# Nanobody variants against sea urchin L-dopachrome isomerase

The target is L-dopachrome isomerase from Euechinoidea, a group of sea urchins; the sequence used may be one domain of the protein. The site spans its N-terminus, its C-terminal region and nearby loops and helices, with both charged and hydrophobic side chains.

Target sequence: MPTVRAFTNVSKSALPKDFMVNFIDALGKSLNRESKNVTLHFLCDQMLCRGPNDDPMCYVEIFNTCGHGESEEIRQKVIGISDFLKTALKITDGEAVRILFHVIPPHHVGIGTGKILTDFMTK

Starting nanobody (VHH): QVQLVESGGALVQPGGSLRLSCAASGFTSRVNVRRWYRQAPGKEREWVAGIIGKDDRTSYEDSVEGRFTISRDDARNTVYLQMNSLKPEDTAVYYCTKIQSDEPGYVDYEYWGQGTQVTVSS

Co-folded model of the target and the binder:
Amino acid sequence: MPTVRAFTNVSKSALPKDFMVNFIDALGKSLNRESKNVTLHFLCDQMLCRGPNDDPMCYVEIFNTCGHGESEEIRQKVIGISDFLKTALKITDGEAVRILFHVIPPHHVGIGTGKILTDFMTK
Amino acid sequence: QVQLVESGGALVQPGGSLRLSCAASGFTSRVNVRRWYRQAPGKEREWVAGIIGKDDRTSYEDSVEGRFTISRDDARNTVYLQMNSLKPEDTAVYYCTKIQSDEPGYVDYEYWGQGTQVTVSS
């Protein structure tokens, strides 16, 4: 973990080369996690707008089983992730990138083997 | 087993200084996120400072910025909180934390020490 879900109205054909790998690497760096432990669900071609504005935009949800930090730590994460997305998606208005941070208790996360994530915690 | 041990809490006069230490043992994860929190009597626990990543990116709660400095010694697996210009409002139990990521990387969790008491009284 973490698990990331991101939505954009940018088309798939407009994505730069290697976008998914580069986004996972940017997330790993900004969240201080190994890239192999980041799961990314990316949805392009979405119907998104900000009021009447439908210029390029991106909405990001970040889930983890522990806290993401507070004010200044969150700000540094937002800057790192937003800088990547603005460049990669050609977003000129920083307010068009929104990032939400969520904490999920480990026992609320199950895997297809029938285990919950508390089964993997060090005692 | 993972363990975090805080030390250095004491009674000091306003304007004084203290240095807190937090030694970690038993952690196997490469995740390098260390934080200090504090809890005053009758208040919720609040974040104070953090140090993350290989480049030691630091961050501070507004009321302590400029007065407190977080640092770490990777060889001793220890983080420090240098507290200068202490105020009565800084009176609290101070806790350090360290994030552990499990093998094979499904769960991230934040371990907490037992705390060290800092008292600033006039």

All structures and changes in binding described here come from computation, not measurement. Residues are numbered sequentially along each chain rather than by an antibody scheme. Each variant is made from and compared with the current lead, initially the starting nanobody. Mutations are always in the binder.

## Val107Leu and Tyr109Asn

Val107Leu with Tyr109Asn, both in CDR3, has a strongly negative predicted effect. In the current lead, Val107 sits against target Pro106, Leu117 and Met121, and binder Tyr109 also rests on that methionine. The variant cannot be placed reliably, so its contacts are unknown. Leucine may fit this hydrophobic patch poorly, or the small, polar asparagine may leave it uncovered.

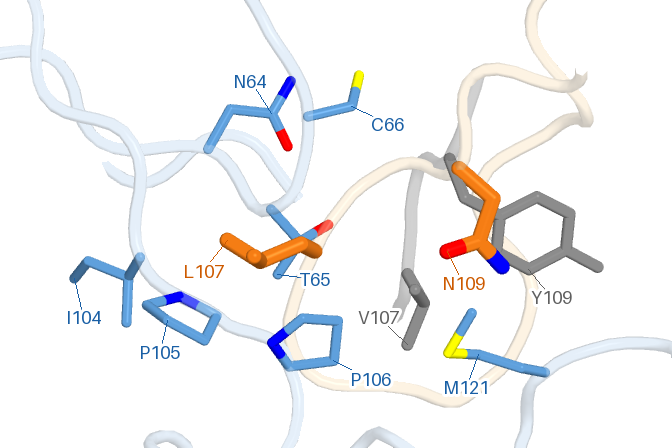
Val107Leu and Tyr109Asn are overlaid on the earlier design's pose near target Thr65, Pro106 and Met121, with old side chains gray, new ones orange and target residues blue. The close-ups each come from a single predicted structure, whose polar contacts are dashed; the text counts only contacts that most of the models share.

## Ile99Thr and Asp102Lys

The CDR3 pair Ile99Thr and Asp102Lys comes out far behind in the prediction. Beforehand, Ile99 only grazes target Arg33 and Cys66, and Asp102 only grazes target Phe120. Such light contacts do not explain why the variant has no dependable binding mode, though reversing a charge could disturb the loop.

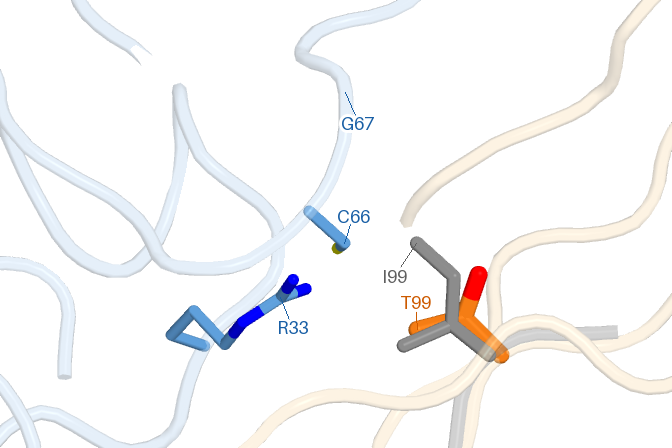
Ile99Thr is shown with target Arg33, Cys66 and Gly67.

## Arg35Tyr and Tyr106Arg

Combining Arg35Tyr in CDR1 with Tyr106Arg in CDR3 is predicted to impair binding severely. Binder Arg35 forms a salt bridge with target Glu73, while binder Tyr106 lies against target Ile111, Leu117 and Phe120. The variant's placement is uncertain, but either mutation could be costly: one removes half of a charge pair, and the other brings a charge to a hydrophobic surface.

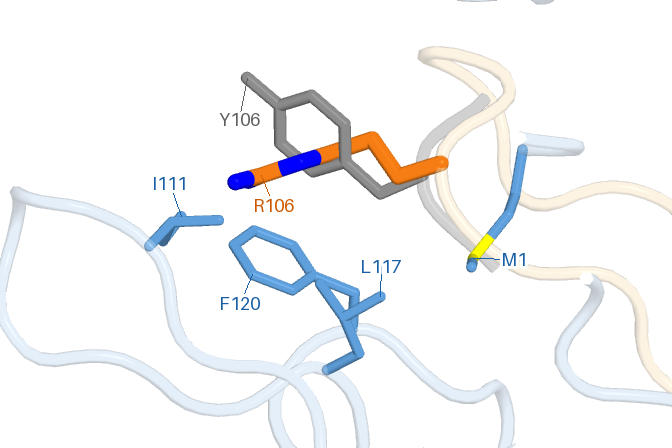
Tyr106Arg is overlaid on the earlier design's pose beside target Met1, Ile111, Leu117 and Phe120.

## Pro104His

The single CDR3 mutation Pro104His outperforms the starting nanobody in silico, and this variant becomes the current lead. Proline only brushes target Asn37 and Phe120, whereas histidine settles against Phe120. Contact between the two rings is a plausible source of the gain, although removing proline also frees the loop's backbone.

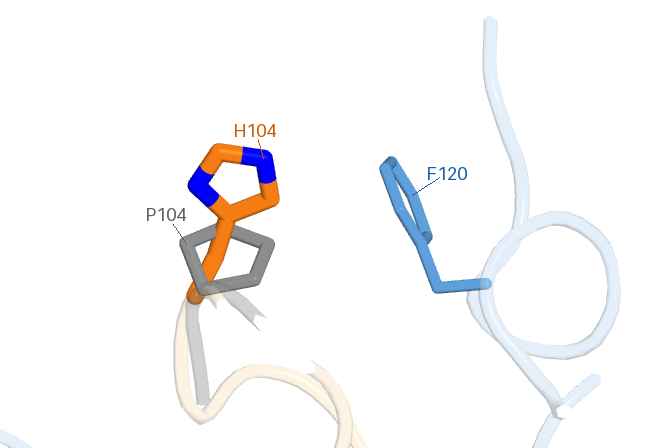
Pro104His is shown next to target Phe120.

## Asp102Tyr and Tyr106Asn

With Asp102Tyr and Tyr106Asn, the design falls far behind in the prediction. Tyr102 keeps the aspartate's contact with target Phe120 and adds Met121. Asn106 retains the backbone hydrogen bond to target Met1 but loses Ile111, Leu117 and Phe120, and binder His104 also parts from that phenylalanine. The new ring at 102 apparently cannot replace the hydrophobic contact lost around it.

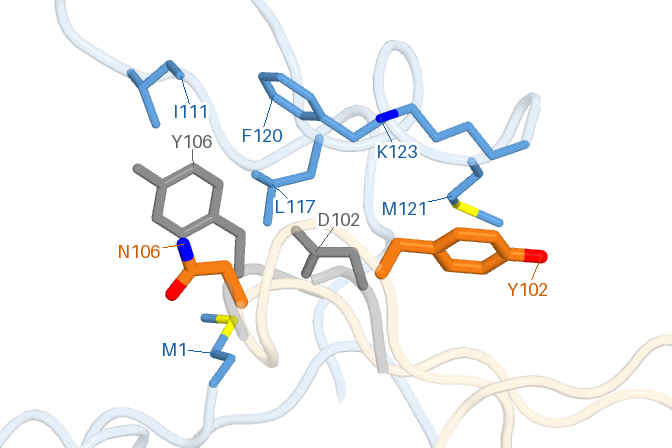
Tyr106Asn and Asp102Tyr appear with target Met1, Ile111, Leu117, Phe120 and Met121.

## Ile52Met and Tyr109Trp

For Ile52Met in CDR2 with Tyr109Trp in CDR3, the predicted effect is positive, and both are carried forward. Met52 touches target Asn32 and Glu73, as isoleucine does. Trp109 stays on target Met121 but gives up the tyrosine's hydrogen bonds to target Thr122. The larger ring may cover the methionine better, but the contacts show no clear cause, and neither mutation can be credited alone.

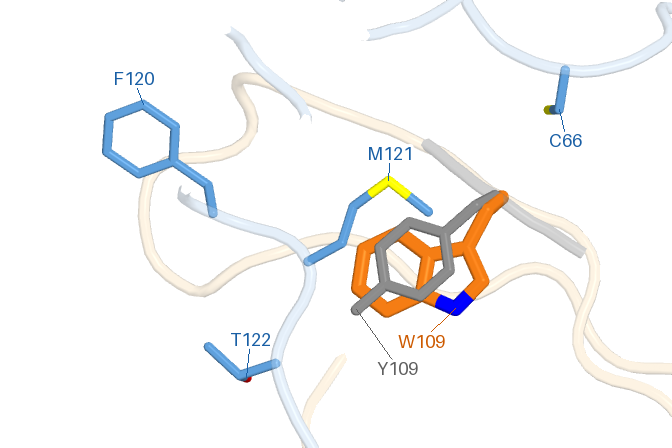
Tyr109Trp is shown with target Cys66, Phe120, Met121 and Thr122.

## Gly50Thr and Arg57Asn

Gly50Thr and Arg57Asn, both in CDR2, leave predicted binding about level and are not kept. Thr50 hydrogen-bonds to target Glu73, which glycine hardly reaches, but binder Arg35 and Trp47 lose their close packing against that glutamate. Asn57 drops the arginine's hydrogen bond to target Asn32 and only skims Gln76. The gains and losses may cancel.

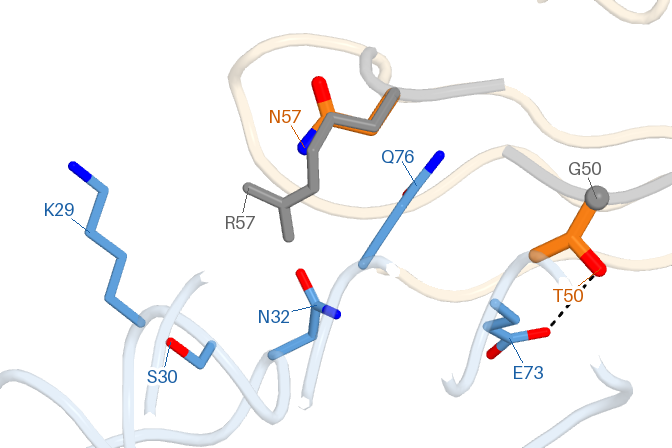
Arg57Asn and Gly50Thr appear with target Lys29, Asn32, Glu73 and Gln76.

## Met52Tyr and Ile99Asp

The variant carrying Met52Tyr and Ile99Asp comes out ahead in the prediction and becomes the current lead. Tyr52 leaves target Asn32 but stays against Glu73 and adds a hydrogen bond to it. Asp99 turns a marginal contact with target Arg33 into a salt bridge. Each mutation gives a charged target residue a complementary partner, which probably outweighs the packing that binder Arg35 and Trp47 lose on target Glu73.

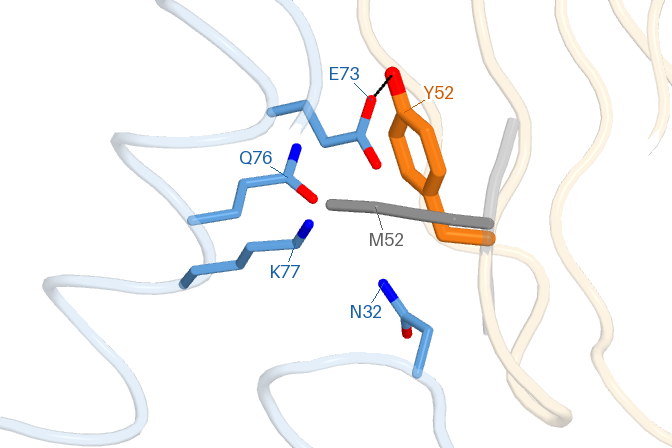
Met52Tyr is shown with target Asn32, Glu73, Gln76 and Lys77.

## Arg35Lys and Val107Ile

Arg35Lys with Val107Ile underperforms by a wide margin in silico. Lys35 keeps the salt bridge to target Glu73, and Ile107 touches the same target residues as valine. Elsewhere, binder Tyr52 and Ser59 lose packing against target Glu73 and Glu72, respectively. These modest shifts do not account well for so large a drop; the exact side-chain shape may matter at one or both positions.

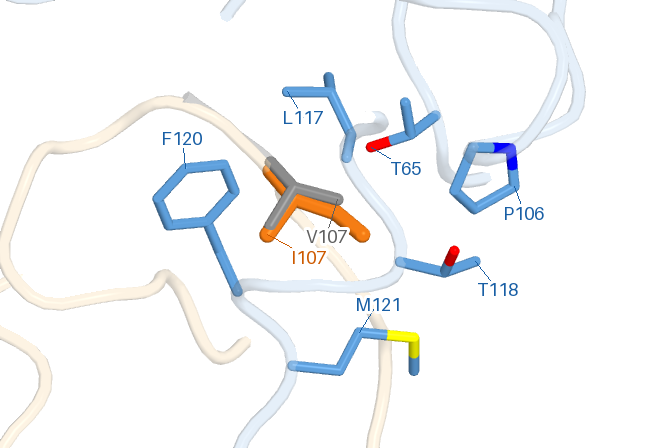
Val107Ile is shown among target Thr65, Pro106, Leu117, Phe120 and Met121.

## Arg30Ser and Val33Thr

The predicted effect of Arg30Ser and Val33Thr in CDR1 is roughly neutral, so the current lead stays. Ser30 replaces the arginine's packing against target Glu34 with a hydrogen bond. Thr33 meets target Asn32 more loosely than valine does, and binder Asp99 sits less snugly against target Arg33. This part of the interface seems to tolerate these small polar side chains.

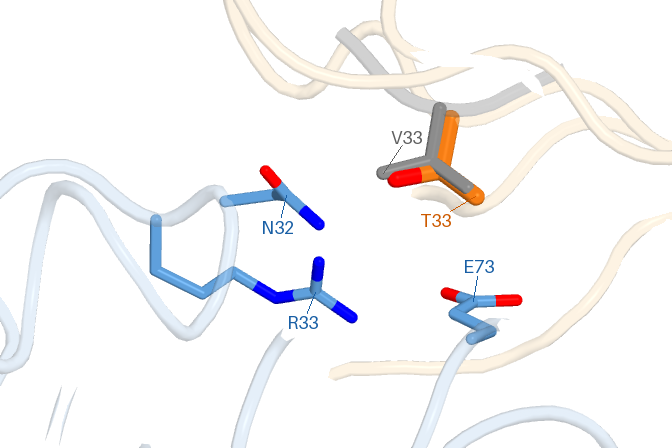
Val33Thr appears beside target Asn32, Arg33 and Glu73.

## His104Asn and Asp108Lys

Together, His104Asn and Asp108Lys in CDR3 are predicted to impair binding greatly. In the current lead, His104 rests on target Phe120, and Asp108 forms a salt bridge with target Arg33 and a hydrogen bond with Asn64. No trustworthy complex emerges for the variant. Lysine would face the arginine with a like charge, a likely penalty, and losing the histidine ring may add to it.

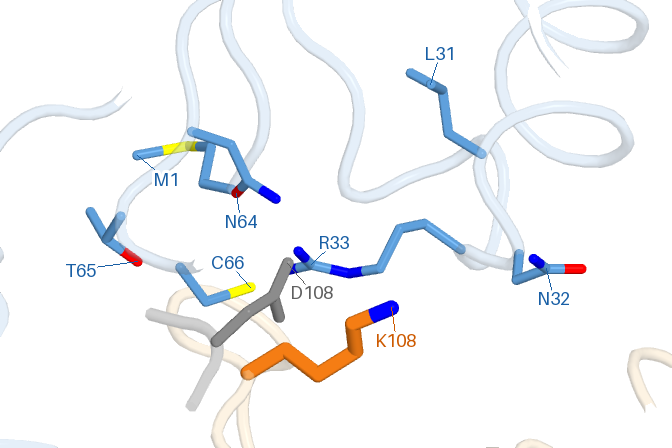
Asp108Lys is shown with target Met1, Arg33, Asn64 and Thr65.

## Val33Tyr and Asp102Trp

Val33Tyr plus Asp102Trp lands far behind the current lead in the prediction. Both new side chains reach further: Tyr33 adds target Arg33 to its contacts, and Trp102 adds target Met121 and a hydrogen bond to the Phe120 backbone. However, binder Arg30, Asp99 and His104 lose their packing against target Glu34, Arg33 and Phe120, respectively. The bulky rings may displace neighbours that are already well placed.

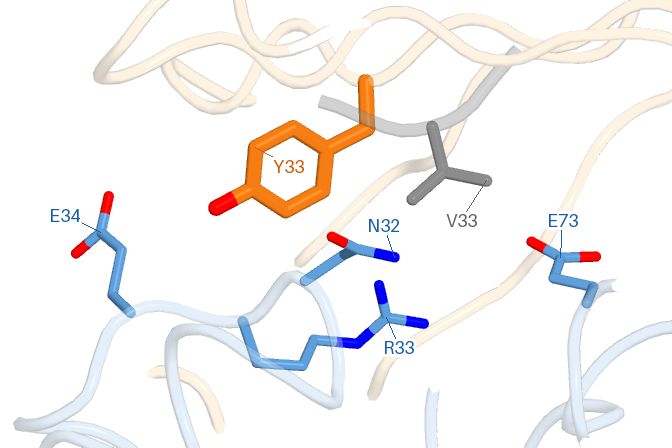
Val33Tyr appears with target Asn32, Arg33, Glu34 and Glu73.

## Arg35Gly and Asp99Ala

Arg35Gly and Asp99Ala have a large negative predicted effect. They remove the side chains that form salt bridges with target Glu73 and Arg33, and the variant has no well-defined position on the target. This suggests that at least one of those charge pairs matters, although glycine could also destabilize the nanobody locally.

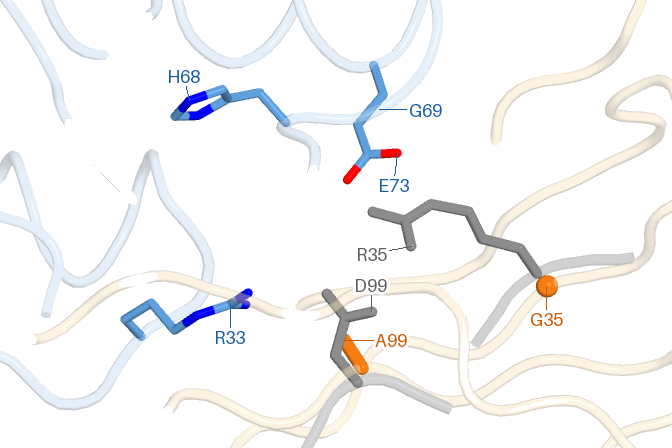
Arg35Gly and Asp99Ala are overlaid on the earlier design's pose near target Arg33, His68, Gly69 and Glu73.

## Tyr52Met and Glu103Asp

The variant with Tyr52Met and Glu103Asp underperforms in silico. Met52 regains contact with target Asn32 but lacks the tyrosine's hydrogen bond to Glu73. Binder position 103 has no lasting target contact in either form, so the missing bond is the simpler explanation. Still, binder His104 loses contact with target Phe120, and an indirect effect of the adjacent Asp103 is possible.

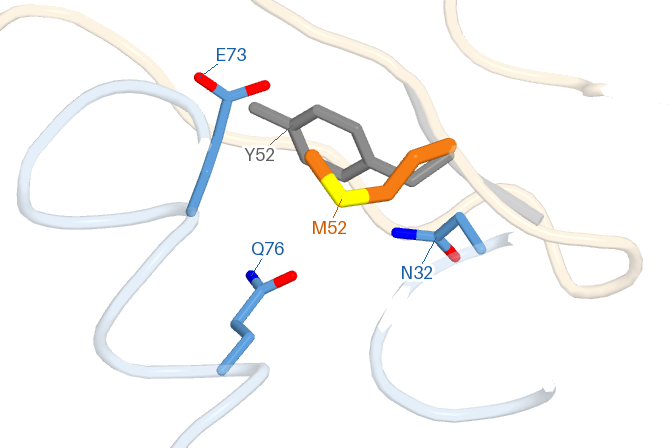
Tyr52Met is shown with target Asn32, Glu73 and Gln76.

## Asp108Met

Asp108Met alone is predicted to impair binding sharply. Methionine keeps the backbone hydrogen bond to target Thr65 and lies against Arg33 and Cys66, but the salt bridge to Arg33 and the hydrogen bond to Asn64 disappear. Binder Arg30 and Asp99 also lose some packing. The drop traces to a single position here, which suggests that hydrophobic contact cannot stand in for this carboxylate.

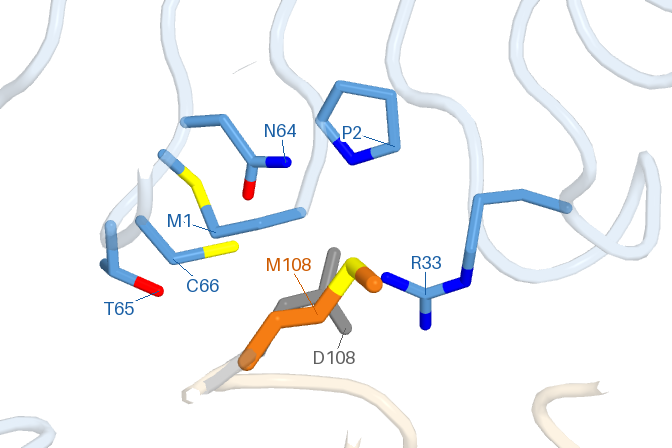
Asp108Met appears with target Arg33, Asn64, Thr65 and Cys66.

## Asp102Glu and Tyr106Phe

Asp102Glu with Tyr106Phe comes out far behind in the prediction. Glu102 loses the aspartate's contact with target Phe120. Phe106 keeps target Ile111 but loses Leu117, Phe120 and the backbone hydrogen bond to Met1, while binder Val107 pulls away from target Thr65, Pro106 and Phe120. The longer acid, the missing hydroxyl or both appear to unseat this stretch of CDR3.

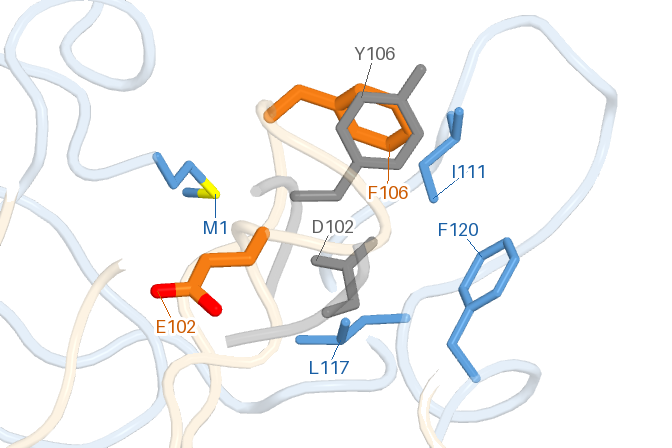
Tyr106Phe and Asp102Glu are shown with target Met1, Ile111, Leu117 and Phe120.

## Ile52Tyr, Ile99Asp, Pro104His and Tyr109Trp together

The best design overall carries Ile52Tyr, Ile99Asp, Pro104His and Tyr109Trp, and it far outperforms the starting nanobody in silico. Its interface is modelled with confidence, though whether it really binds is unknown.

Final sequence: QVQLVESGGALVQPGGSLRLSCAASGFTSRVNVRRWYRQAPGKEREWVAGIYGKDDRTSYEDSVEGRFTISRDDARNTVYLQMNSLKPEDTAVYYCTKDQSDEHGYVDWEYWGQGTQVTVSS

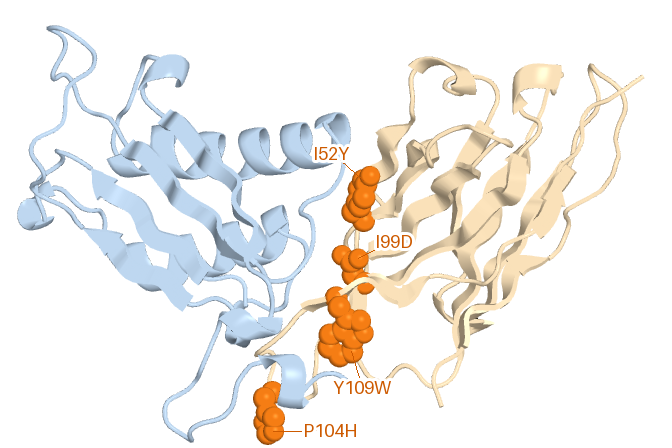
The whole complex shows the target in pale blue and the binder in pale orange, with side chains that differ from the start as orange spheres.

## What this target wants from a binder

The predictions favor a CDR3 that fits closely over the target's hydrophobic Pro106, Ile111, Leu117, Phe120 and Met121. Binder Tyr106 and Val107 cover most of this patch, with rings at 104 and 109 on either side. The backbones of binder Gly105 and Tyr106 hydrogen-bond to target Met1.

They also favor complementary partners for the charged residues. Target Arg33 pairs with carboxylates at binder positions 99 and 108, and the evidence is clearest for Asp108, which also bonds to target Asn64. Target Glu73 pairs with binder Arg35 and a hydrogen-bonding tyrosine at 52.

The predictions argue against removing these charges, putting small polar or charged residues at 106, or crowding binder positions 33 and 102 with large rings together. Every variant that alters Arg35, Asp102, Tyr106 or Val107 fares far worse, even with conservative replacements, although each carries a second mutation that may share the blame. Binder positions 30, 33, 50 and 57 tolerate the modestly sized polar residues tried, without gain. Added contacts alone do not ensure better predicted binding, especially when they disturb the fit of CDR3.